Designing an antibody Fv against Escherichia coli acyl carrier protein

Target, acyl carrier protein: MVNREIVMDYILSCLQDLVENGVEIKPDSDLVNDLGLESIKVMDLLMMLEYRFDISIPINILLDVKTPAQLMETLLPWLENK

Starting Fv: VH: EVKLEESGGGLVQPGGSMKLSCAASGFKSNFNLMDWVRQSPEKGLEWVAEIQQGKKGIAIHYAESVKGRFTVSRDDSKSSVYLQMNSLRAEDTGIYYCSGEFFEYWGQGTLVTVSA VL: QVVLTQSPGIMSASPGEKVTITCSASSSVSYVYWFQQKPGTSPKLWIYSTSNLASGVPARFRGSGSGTSYSLTISRMEAEDAATYYCQQSSPKTTTFGGGTKLEIK

The two are predicted to dock like this:
Amino acid sequence: MVNREIVMDYILSCLQDLVENGVEIKPDSDLVNDLGLESIKVMDLLMMLEYRFDISIPINILLDVKTPAQLMETLLPWLENK
Amino acid sequence: EVKLEESGGGLVQPGGSMKLSCAASGFKSNFNLMDWVRQSPEKGLEWVAEIQQGKKGIAIHYAESVKGRFTVSRDDSKSSVYLQMNSLRAEDTGIYYCSGEFFEYWGQGTLVTVSA
Amino acid sequence: QVVLTQSPGIMSASPGEKVTITCSASSSVSYVYWFQQKPGTSPKLWIYSTSNLASGVPARFRGSGSGTSYSLTISRMEAEDAATYYCQQSSPKTTTFGGGTKLEIK
Repeated sequence: MVNREIVMDYILSCLQDLVENGVEIKPDSDLVNDLGLESIKVMDLLMMLEYRFDISIPINILLDVKTPAQLMETLLPWLENK
Repeated sequence: EVKLEESGGGLVQPGGSMKLSCAASGFKSNFNLMDWVRQSPEKGLEWVAEIQQGKKGIAIHYAESVKGRFTVSRDDSKSSVYLQMNSLRAEDTGIYYCSGEFFEYWGQGTLVTVSA
Repeated sequence: QVVLTQSPGIMSASPGEKVTITCSASSSVSYVYWFQQKPGTSPKLWIYSTSNLASGVPARFRGSGSGTSYSLTISRMEAEDAATYYCQQSSPKTTTFGGGTKLEIK
């Protein structure tokens, strides 16, 4: 069953692949300011999530997302509708 | 309830081939992600492969030790996942498990013995 | 790829003793899962997302850690806790298990 913890774990594992080695990744890390992700890498993250959870994520629901925790919270309603 | 059941194991000589099956039954949710994990006394648990299939397409990943020799596939009409193993080596000997739902469900395993 | 190193490889504990098993990652990771396995049975998900006990796991178990250092702790060893414990972590393309820690009852 997909739950908050599994979603968060996957987001963090994707960030582990996308972020420079040695950078600490926390649920409250700012994707841009703390983790250094540029918009192309954020789009890569979104594609990985769409693929893993078999969903289509409209970009507009992500306009205010700055952290992995915010991303997880924003995605949960889309996963519950599956 | 959800059940995963592996089959197809047995004795095979080095260089031989074998195909394992994993039948999923009793589930109410879609098994989008399935994994093969093997176990030997020497190495413990060792991840072998994953297969994810959904509307966005298919994603398949292999452990480096089996890449090029093993192929994972699925048949959704039979709720089954398969592991085709070619060019088998002694170090491939072990119990092969299928696992689903982020390792929450495990089958009982099927023994593969690669020996001359 | 991330390598998970468990320590110790084998240990014994008397009933009532506190047990700590460690899992060391070759580079920083954000979480580990733990699995319990008894002889002749399949692995069972025991602790997920570092610190959450799976359904049916006794409250004496605890998971903790961050970065490169994670642990599984049993506050008071029970005979039924004798098993092999594996830590596990995944990236989007690979999954890695630790080598296991065999925990025996004295």

The site covers the target's N-terminus, a helical stretch including Asp9, Ser13, Gln16 and Asp17, and a helix end and loop from Met48 to Ser56. Heavy- and light-chain residues carry the prefixes H: and L:, and unprefixed residues belong to the target. Numbering is sequential along each chain, without an antibody numbering scheme. All structures here are modeled, and every effect on binding is a prediction rather than a measurement.

1. The mutant is H:G54S + L:Y48L. H:Gly54 in CDR-H2 grazes Asp54, and the framework residue L:Tyr48 packs against Glu5. Following these replacements, the target is predicted to be bound far worse than by the starting design. No reliable pose emerges, so neither replacement can be singled out. The starting design stays.

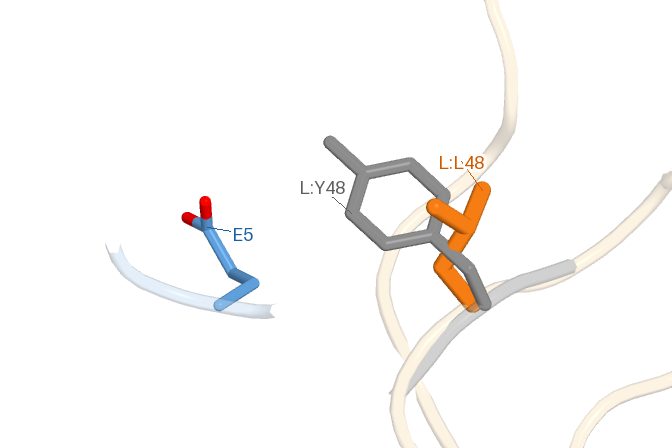
L:Y48L near Glu5, with the old side chain gray, the new one orange and target residues blue. Throughout, dashed lines are the polar contacts of just the one model drawn; the text counts only contacts that most of the models share.

2. In L:V29I + L:S90V + L:S91R, L:Val29 of CDR-L1 rests on Gln16, while the CDR-L3 serines brush Ser13, and L:Ser91 also Asp17. If the binder undergoes these replacements, its complex is expected to form more readily. L:Arg91 forms a salt bridge with Asp17 and hydrogen-bonds to Gln16, the L:Val90 backbone bonds to Ser13, and L:Ile29 hardly reaches Gln16. A long cation plausibly suits this acidic spot, though its contribution is not isolated. All three carry forward.

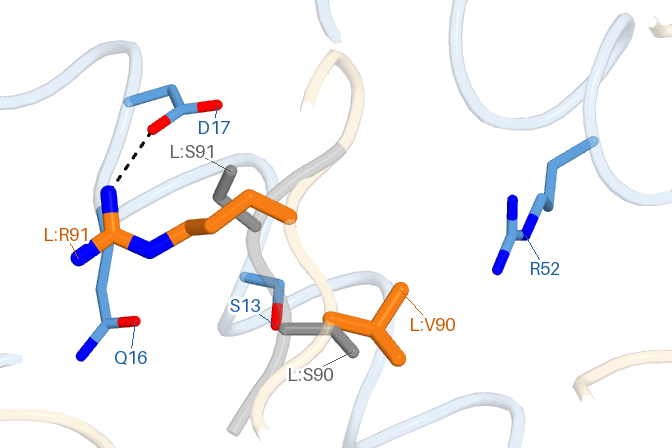
L:S90V + L:S91R with Ser13, Gln16, Asp17 and Arg52.

3. L:Y31R replaces a CDR-L1 tyrosine that lies against Asp9 and hydrogen-bonds to Ser13. This mutant's predicted binding underperforms the best design so far. The Fv docks differently, with L:Arg31 pairing with Glu50 and bonding to the Ile57 backbone. The tyrosine's ring and hydroxyl probably help fix the original pose, and it is retained.

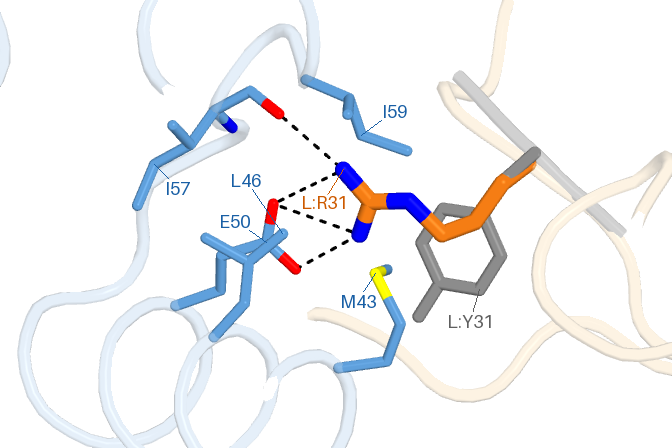
L:Y31R with Met43, Leu46, Glu50, Ile57 and Ile59.

4. Next comes H:Q52D + L:S30L + L:Q89Y. H:Gln52 in CDR-H2 packs on Tyr51 and Arg52 and bonds to their backbone. L:Ser30 touches Leu12 and, like L:Gln89, hydrogen-bonds to Gln16. With these replacements, the modeled association seems to hold. H:Asp52 trades the backbone bonds for a salt bridge with Arg52, L:Leu30 packs on Leu12 and Gln16, and L:Tyr89 keeps a bond to Gln16, while L:Arg91 loses its own. Gains and losses may cancel, and none of the replacements is kept.

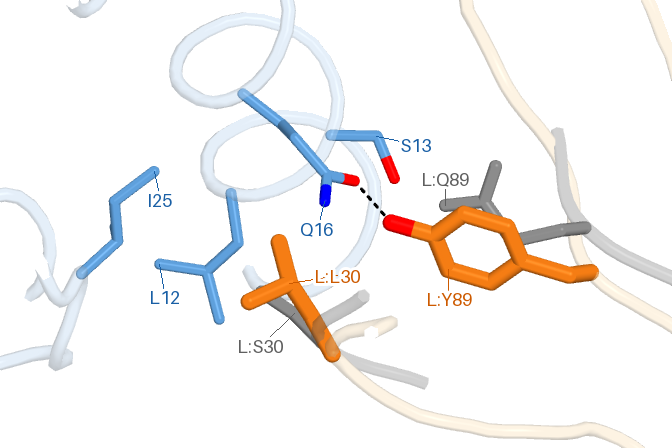
L:S30L + L:Q89Y with Leu12, Ser13, Gln16 and Ile25.

5. L:S28T alters a CDR-L1 serine whose backbone bonds to Gln16. By prediction, it may leave the binder about as potent as the best design so far. L:Thr28 makes no lasting contact, while L:Tyr48 settles against Glu5. The lost bond seems dispensable or compensated, and the serine stays.

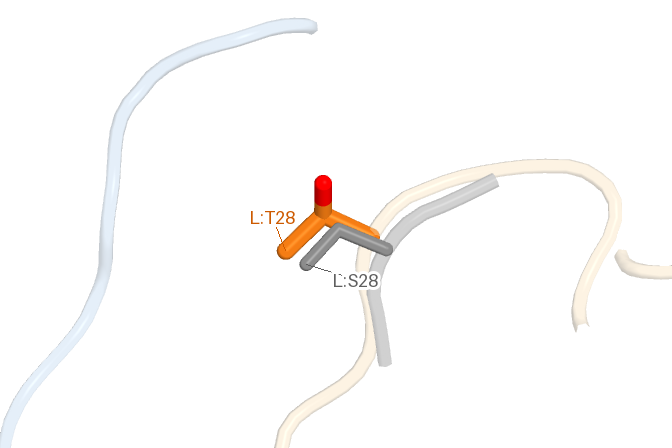
L:S28T, with no target residue near enough to draw.

6. In H:N32R + L:Y31K, H:Asn32 of CDR-H1 packs on and bonds to Asp54, and L:Tyr31 contacts Asp9 and Ser13. Following these replacements, the target is predicted to be bound far worse than by the best design so far. The model settles on no dependable pose, although both cations replace neighbors of aspartates. Losing the tyrosine may contribute, as in mutant 3, but the effects cannot be separated. Both are dropped.

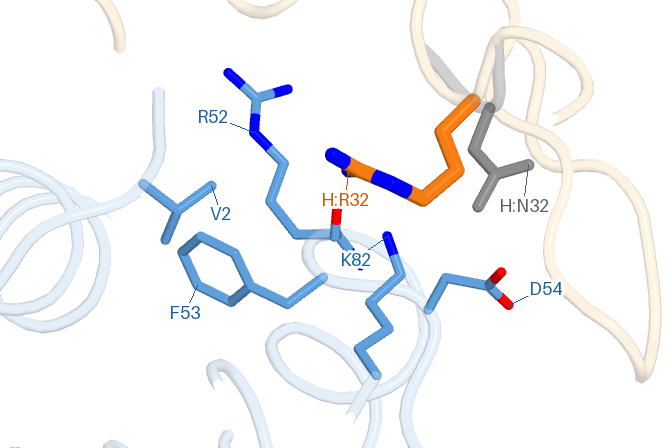
H:N32R with Val2, Arg52, Phe53, Asp54 and Lys82.

7. L:P92V replaces a CDR-L3 proline nestled among Tyr10, Ser13, Cys14, Asp17 and Met48. If the binder undergoes this replacement, its complex is expected to form less readily. L:Val92 touches Tyr10 and Cys14 and bonds to Ser13 through its backbone, but no longer packs on Asp17 or Met48. The compact ring probably fits this patch better and may stiffen the loop, so proline remains.

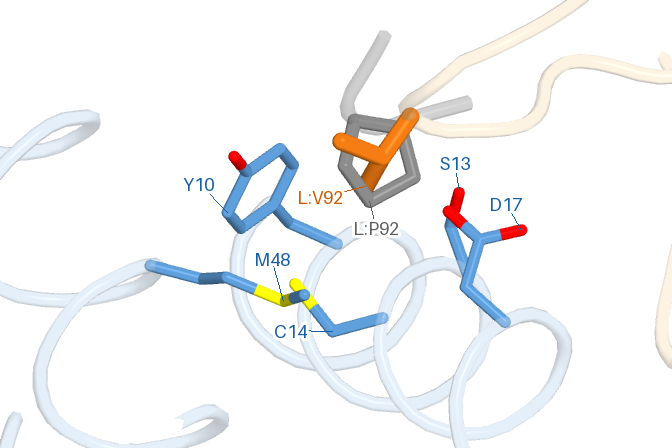
L:P92V with Tyr10, Ser13, Cys14, Asp17 and Met48.

8. The mutant is H:N30R + H:F102W + L:Y31R. H:Asn30 in CDR-H1 has no stable target contact, H:Phe102 in CDR-H3 packs against Val2, Arg52 and Phe53, and L:Tyr31 meets Asp9 and Ser13. Its predicted binding falls far below that of the best design so far, and no trustworthy pose appears. L:Y31R is already unfavorable alone. The larger tryptophan might add crowding, but that is untested. The mutant is discarded.

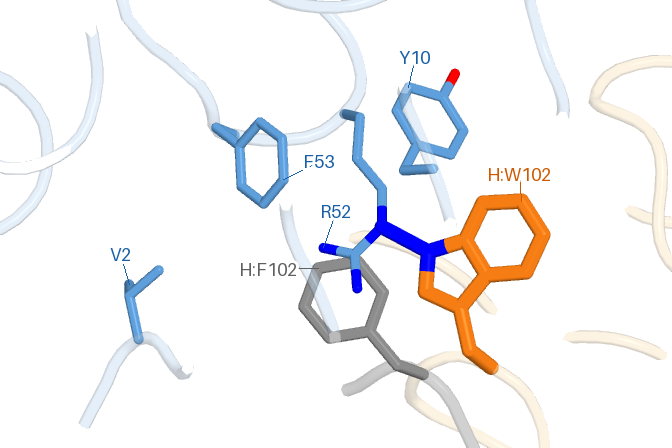
H:F102W with Val2, Tyr10, Arg52 and Phe53.

9. L:S49R changes a CDR-L2 serine that hydrogen-bonds to Asp9. With this replacement, the modeled association seems to deteriorate sharply, leaving no credible pose. Arginine could in principle pair with Asp9, but there is probably room only for a short side chain this close to the helix. The serine is kept.

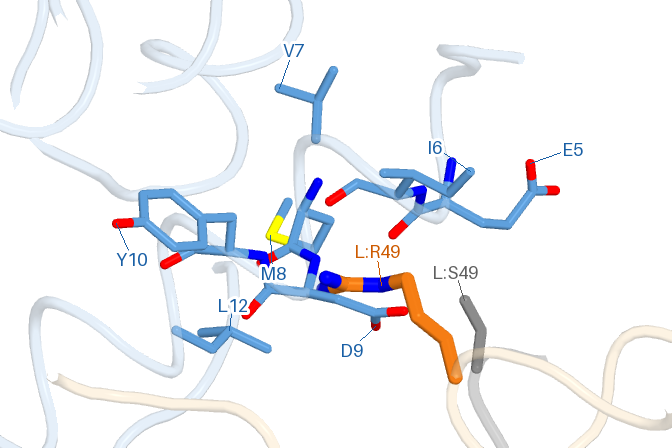
L:S49R beside the target helix from Glu5 to Leu12, including Asp9.

10. In H:K56I + L:P92V, H:Lys56 of CDR-H2 lies against Tyr51 and bonds to it through its own backbone, and L:Pro92 occupies the patch around Cys14 and Met48. The pair may render the binder far less potent, by prediction, than the best design so far. No convincing pose is found. Since L:P92V alone costs less, the branched, uncharged isoleucine probably adds harm, at least in this combination. Neither is adopted.

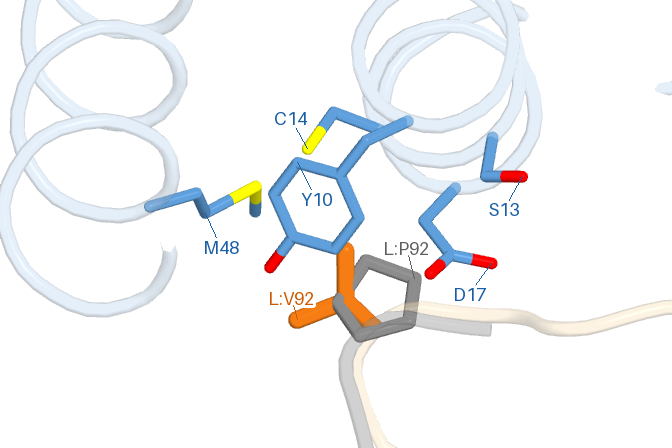
L:P92V with Tyr10, Ser13, Cys14, Asp17 and Met48.

11. H:N32H revisits the asparagine that touches and hydrogen-bonds to Asp54. Following this replacement, the target is predicted to be bound better than by the best design so far. H:His32 bonds to the Arg52 backbone and packs on Phe53 and Asp54. The imidazole seems to suit this helix end by combining a hydrogen-bonding group with a flat packing surface. It carries forward.

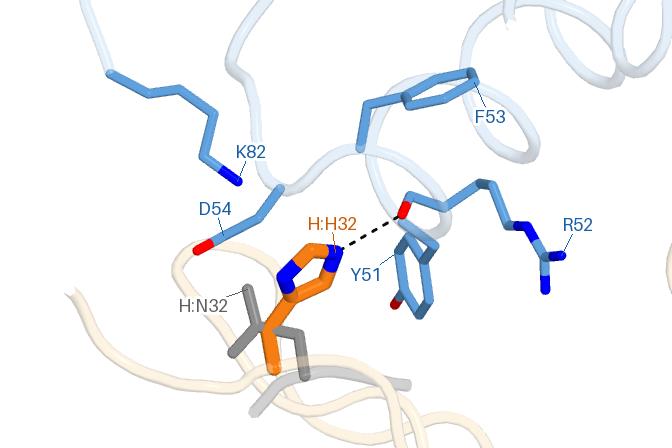
H:N32H with Tyr51, Arg52, Phe53, Asp54 and Lys82.

12. In H:G54S + H:K55R, the glycine only skims Asp54, and H:Lys55, next to it in CDR-H2, bonds to Asp54 through its backbone. If the binder undergoes both replacements, its complex is expected to form more readily. H:Ser54 packs on Tyr51 and Asp54. H:Arg55 keeps the backbone bond, adds a salt bridge with Asp54 and a bond to that residue's backbone, and touches Ile55. Guanidinium's several donors plausibly help, though the pair shares the credit. Both are kept, so the serine also present in mutant 1 is acceptable in this setting.

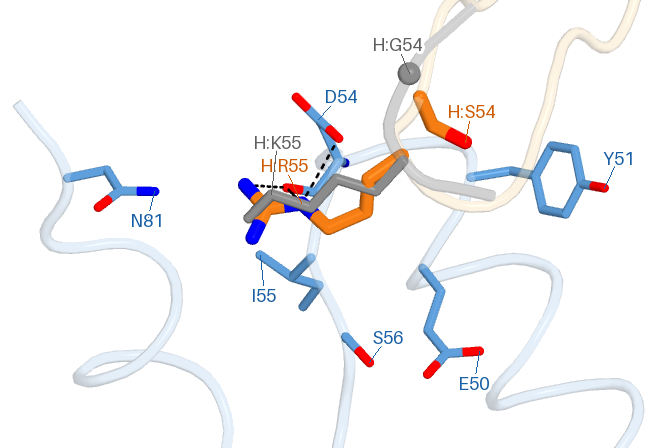
H:G54S + H:K55R with Glu50, Tyr51, Asp54, Ile55 and Ser56.

13. L:S28P + L:S30N returns to CDR-L1, where L:Ser28 now only grazes Gln16, and L:Ser30 touches Leu12 and bonds to Gln16. This mutant's predicted binding outperforms the best design so far. The L:Pro28 backbone bonds to Gln16, and L:Asn30 stays on Leu12 while bonding to the Ile25 backbone. L:Tyr48 gains a bond to Asn3, and L:Arg91 loses its bond to Gln16. Proline may steady the loop while the amide reaches farther than serine. Both carry forward.

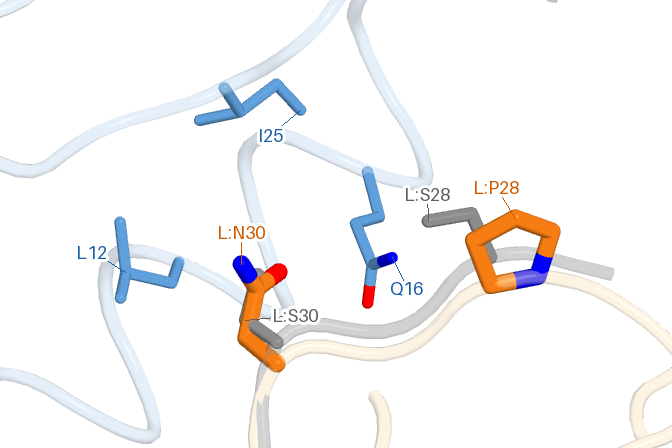
L:S28P + L:S30N with Leu12, Gln16 and Ile25.

14. The mutant is H:Q52E + L:Y31I + L:Q89L. H:Gln52 packs on Tyr51 and Arg52 and bonds to the latter's backbone, L:Tyr31 contacts Asp9 and Ser13, and L:Gln89 lightly touches Ser13 and Gln16. With these replacements, the modeled association seems to deteriorate greatly. H:Glu52 exchanges its contacts for a salt bridge with Arg52, L:Ile31 retains only Asp9, and L:Leu89 loses touch. L:Tyr33 also stops packing on Asp9. Mutant 4 tolerates an acid at H:52, so suspicion leans toward the light-chain replacements, without proof. None is kept.

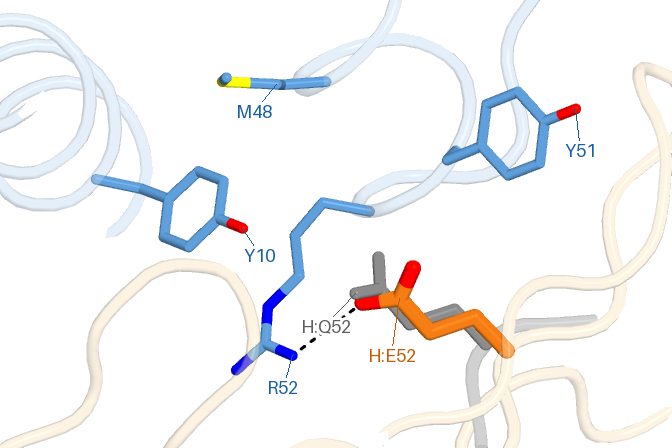
H:Q52E with Tyr10, Met48, Tyr51 and Arg52.

15. In L:N30D + L:Y31E + L:R91K, L:Asn30 contacts Leu12 and Ile25, L:Tyr31 contacts Asp9 and Ser13, and L:Arg91 lies along Ser13 and Gln16 while pairing with Asp17. These replacements may render the binder far less potent, by prediction, than the best design so far. The pose changes: L:Asp30 sits near the like-charged Glu50, L:Glu31 touches Ile59, and L:Lys91 pairs with Glu50 and bonds to Tyr51 and Ser56. The new acids are probably unwelcome near Asp9, though the lysine may also matter. The mutant is dropped.

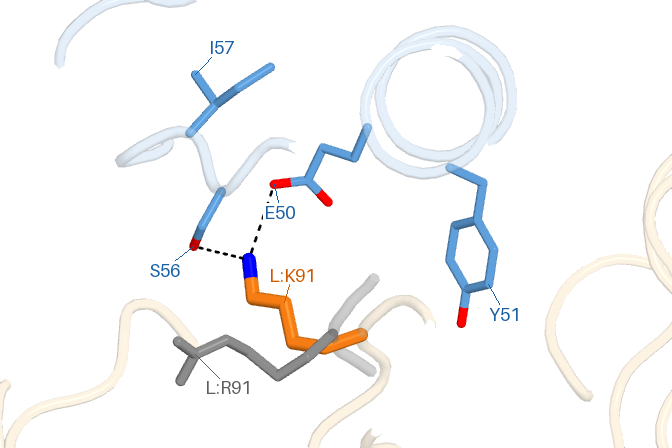
L:R91K with Glu50, Tyr51, Ser56 and Ile57.

The overall best is mutant 13, which is predicted to bind far better than the start and has a confidently modeled interface. It carries H:N32H + H:G54S + H:K55R + L:S28P + L:V29I + L:S30N + L:S90V + L:S91R.

Its sequence: VH: EVKLEESGGGLVQPGGSMKLSCAASGFKSNFHLMDWVRQSPEKGLEWVAEIQQSRKGIAIHYAESVKGRFTVSRDDSKSSVYLQMNSLRAEDTGIYYCSGEFFEYWGQGTLVTVSA VL: QVVLTQSPGIMSASPGEKVTITCSASSPINYVYWFQQKPGTSPKLWIYSTSNLASGVPARFRGSGSGTSYSLTISRMEAEDAATYYCQQVRPKTTTFGGGTKLEIK

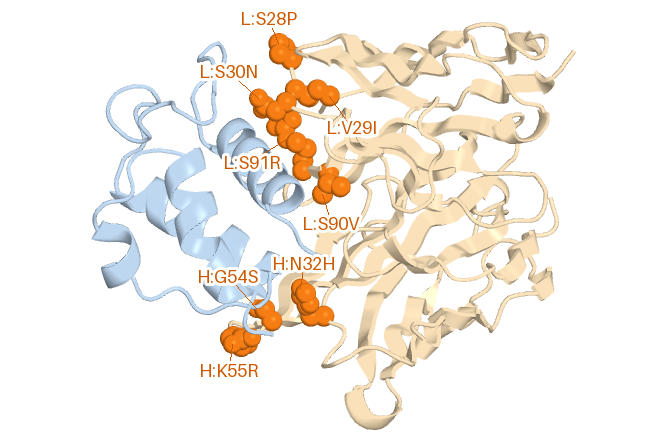
The whole final complex, with the target pale blue, the binder pale orange and side chains that differ from the start as orange spheres.

Along the target's Asp9 to Asp17 helix, the predictions favor tyrosine at L:31, a small hydrogen-bonding serine at L:49 and proline at L:92, each supported by a single replacement. L:Tyr33 also bonds to Asp9. Arginine at L:91 facing Asp17, valine at L:90, proline at L:28 and asparagine at L:30 are favored as members of groups.

Around Tyr51 to Asp54, the predictions favor histidine at H:32 and, together, serine at H:54 and arginine at H:55. The best design also keeps H:Glu50 paired with Arg52, H:Lys56 paired with Glu50, and the aromatic H:Phe102 against Val2, Ile6, Arg52 and Phe53.

The predictions argue against replacing L:Tyr31 or L:Pro92, putting a long side chain at L:49, or adding acids at L:30 and L:31. Opposite charge alone is not enough for this target: cations seem to help where they can reach a carboxylate without displacing a residue that already fits.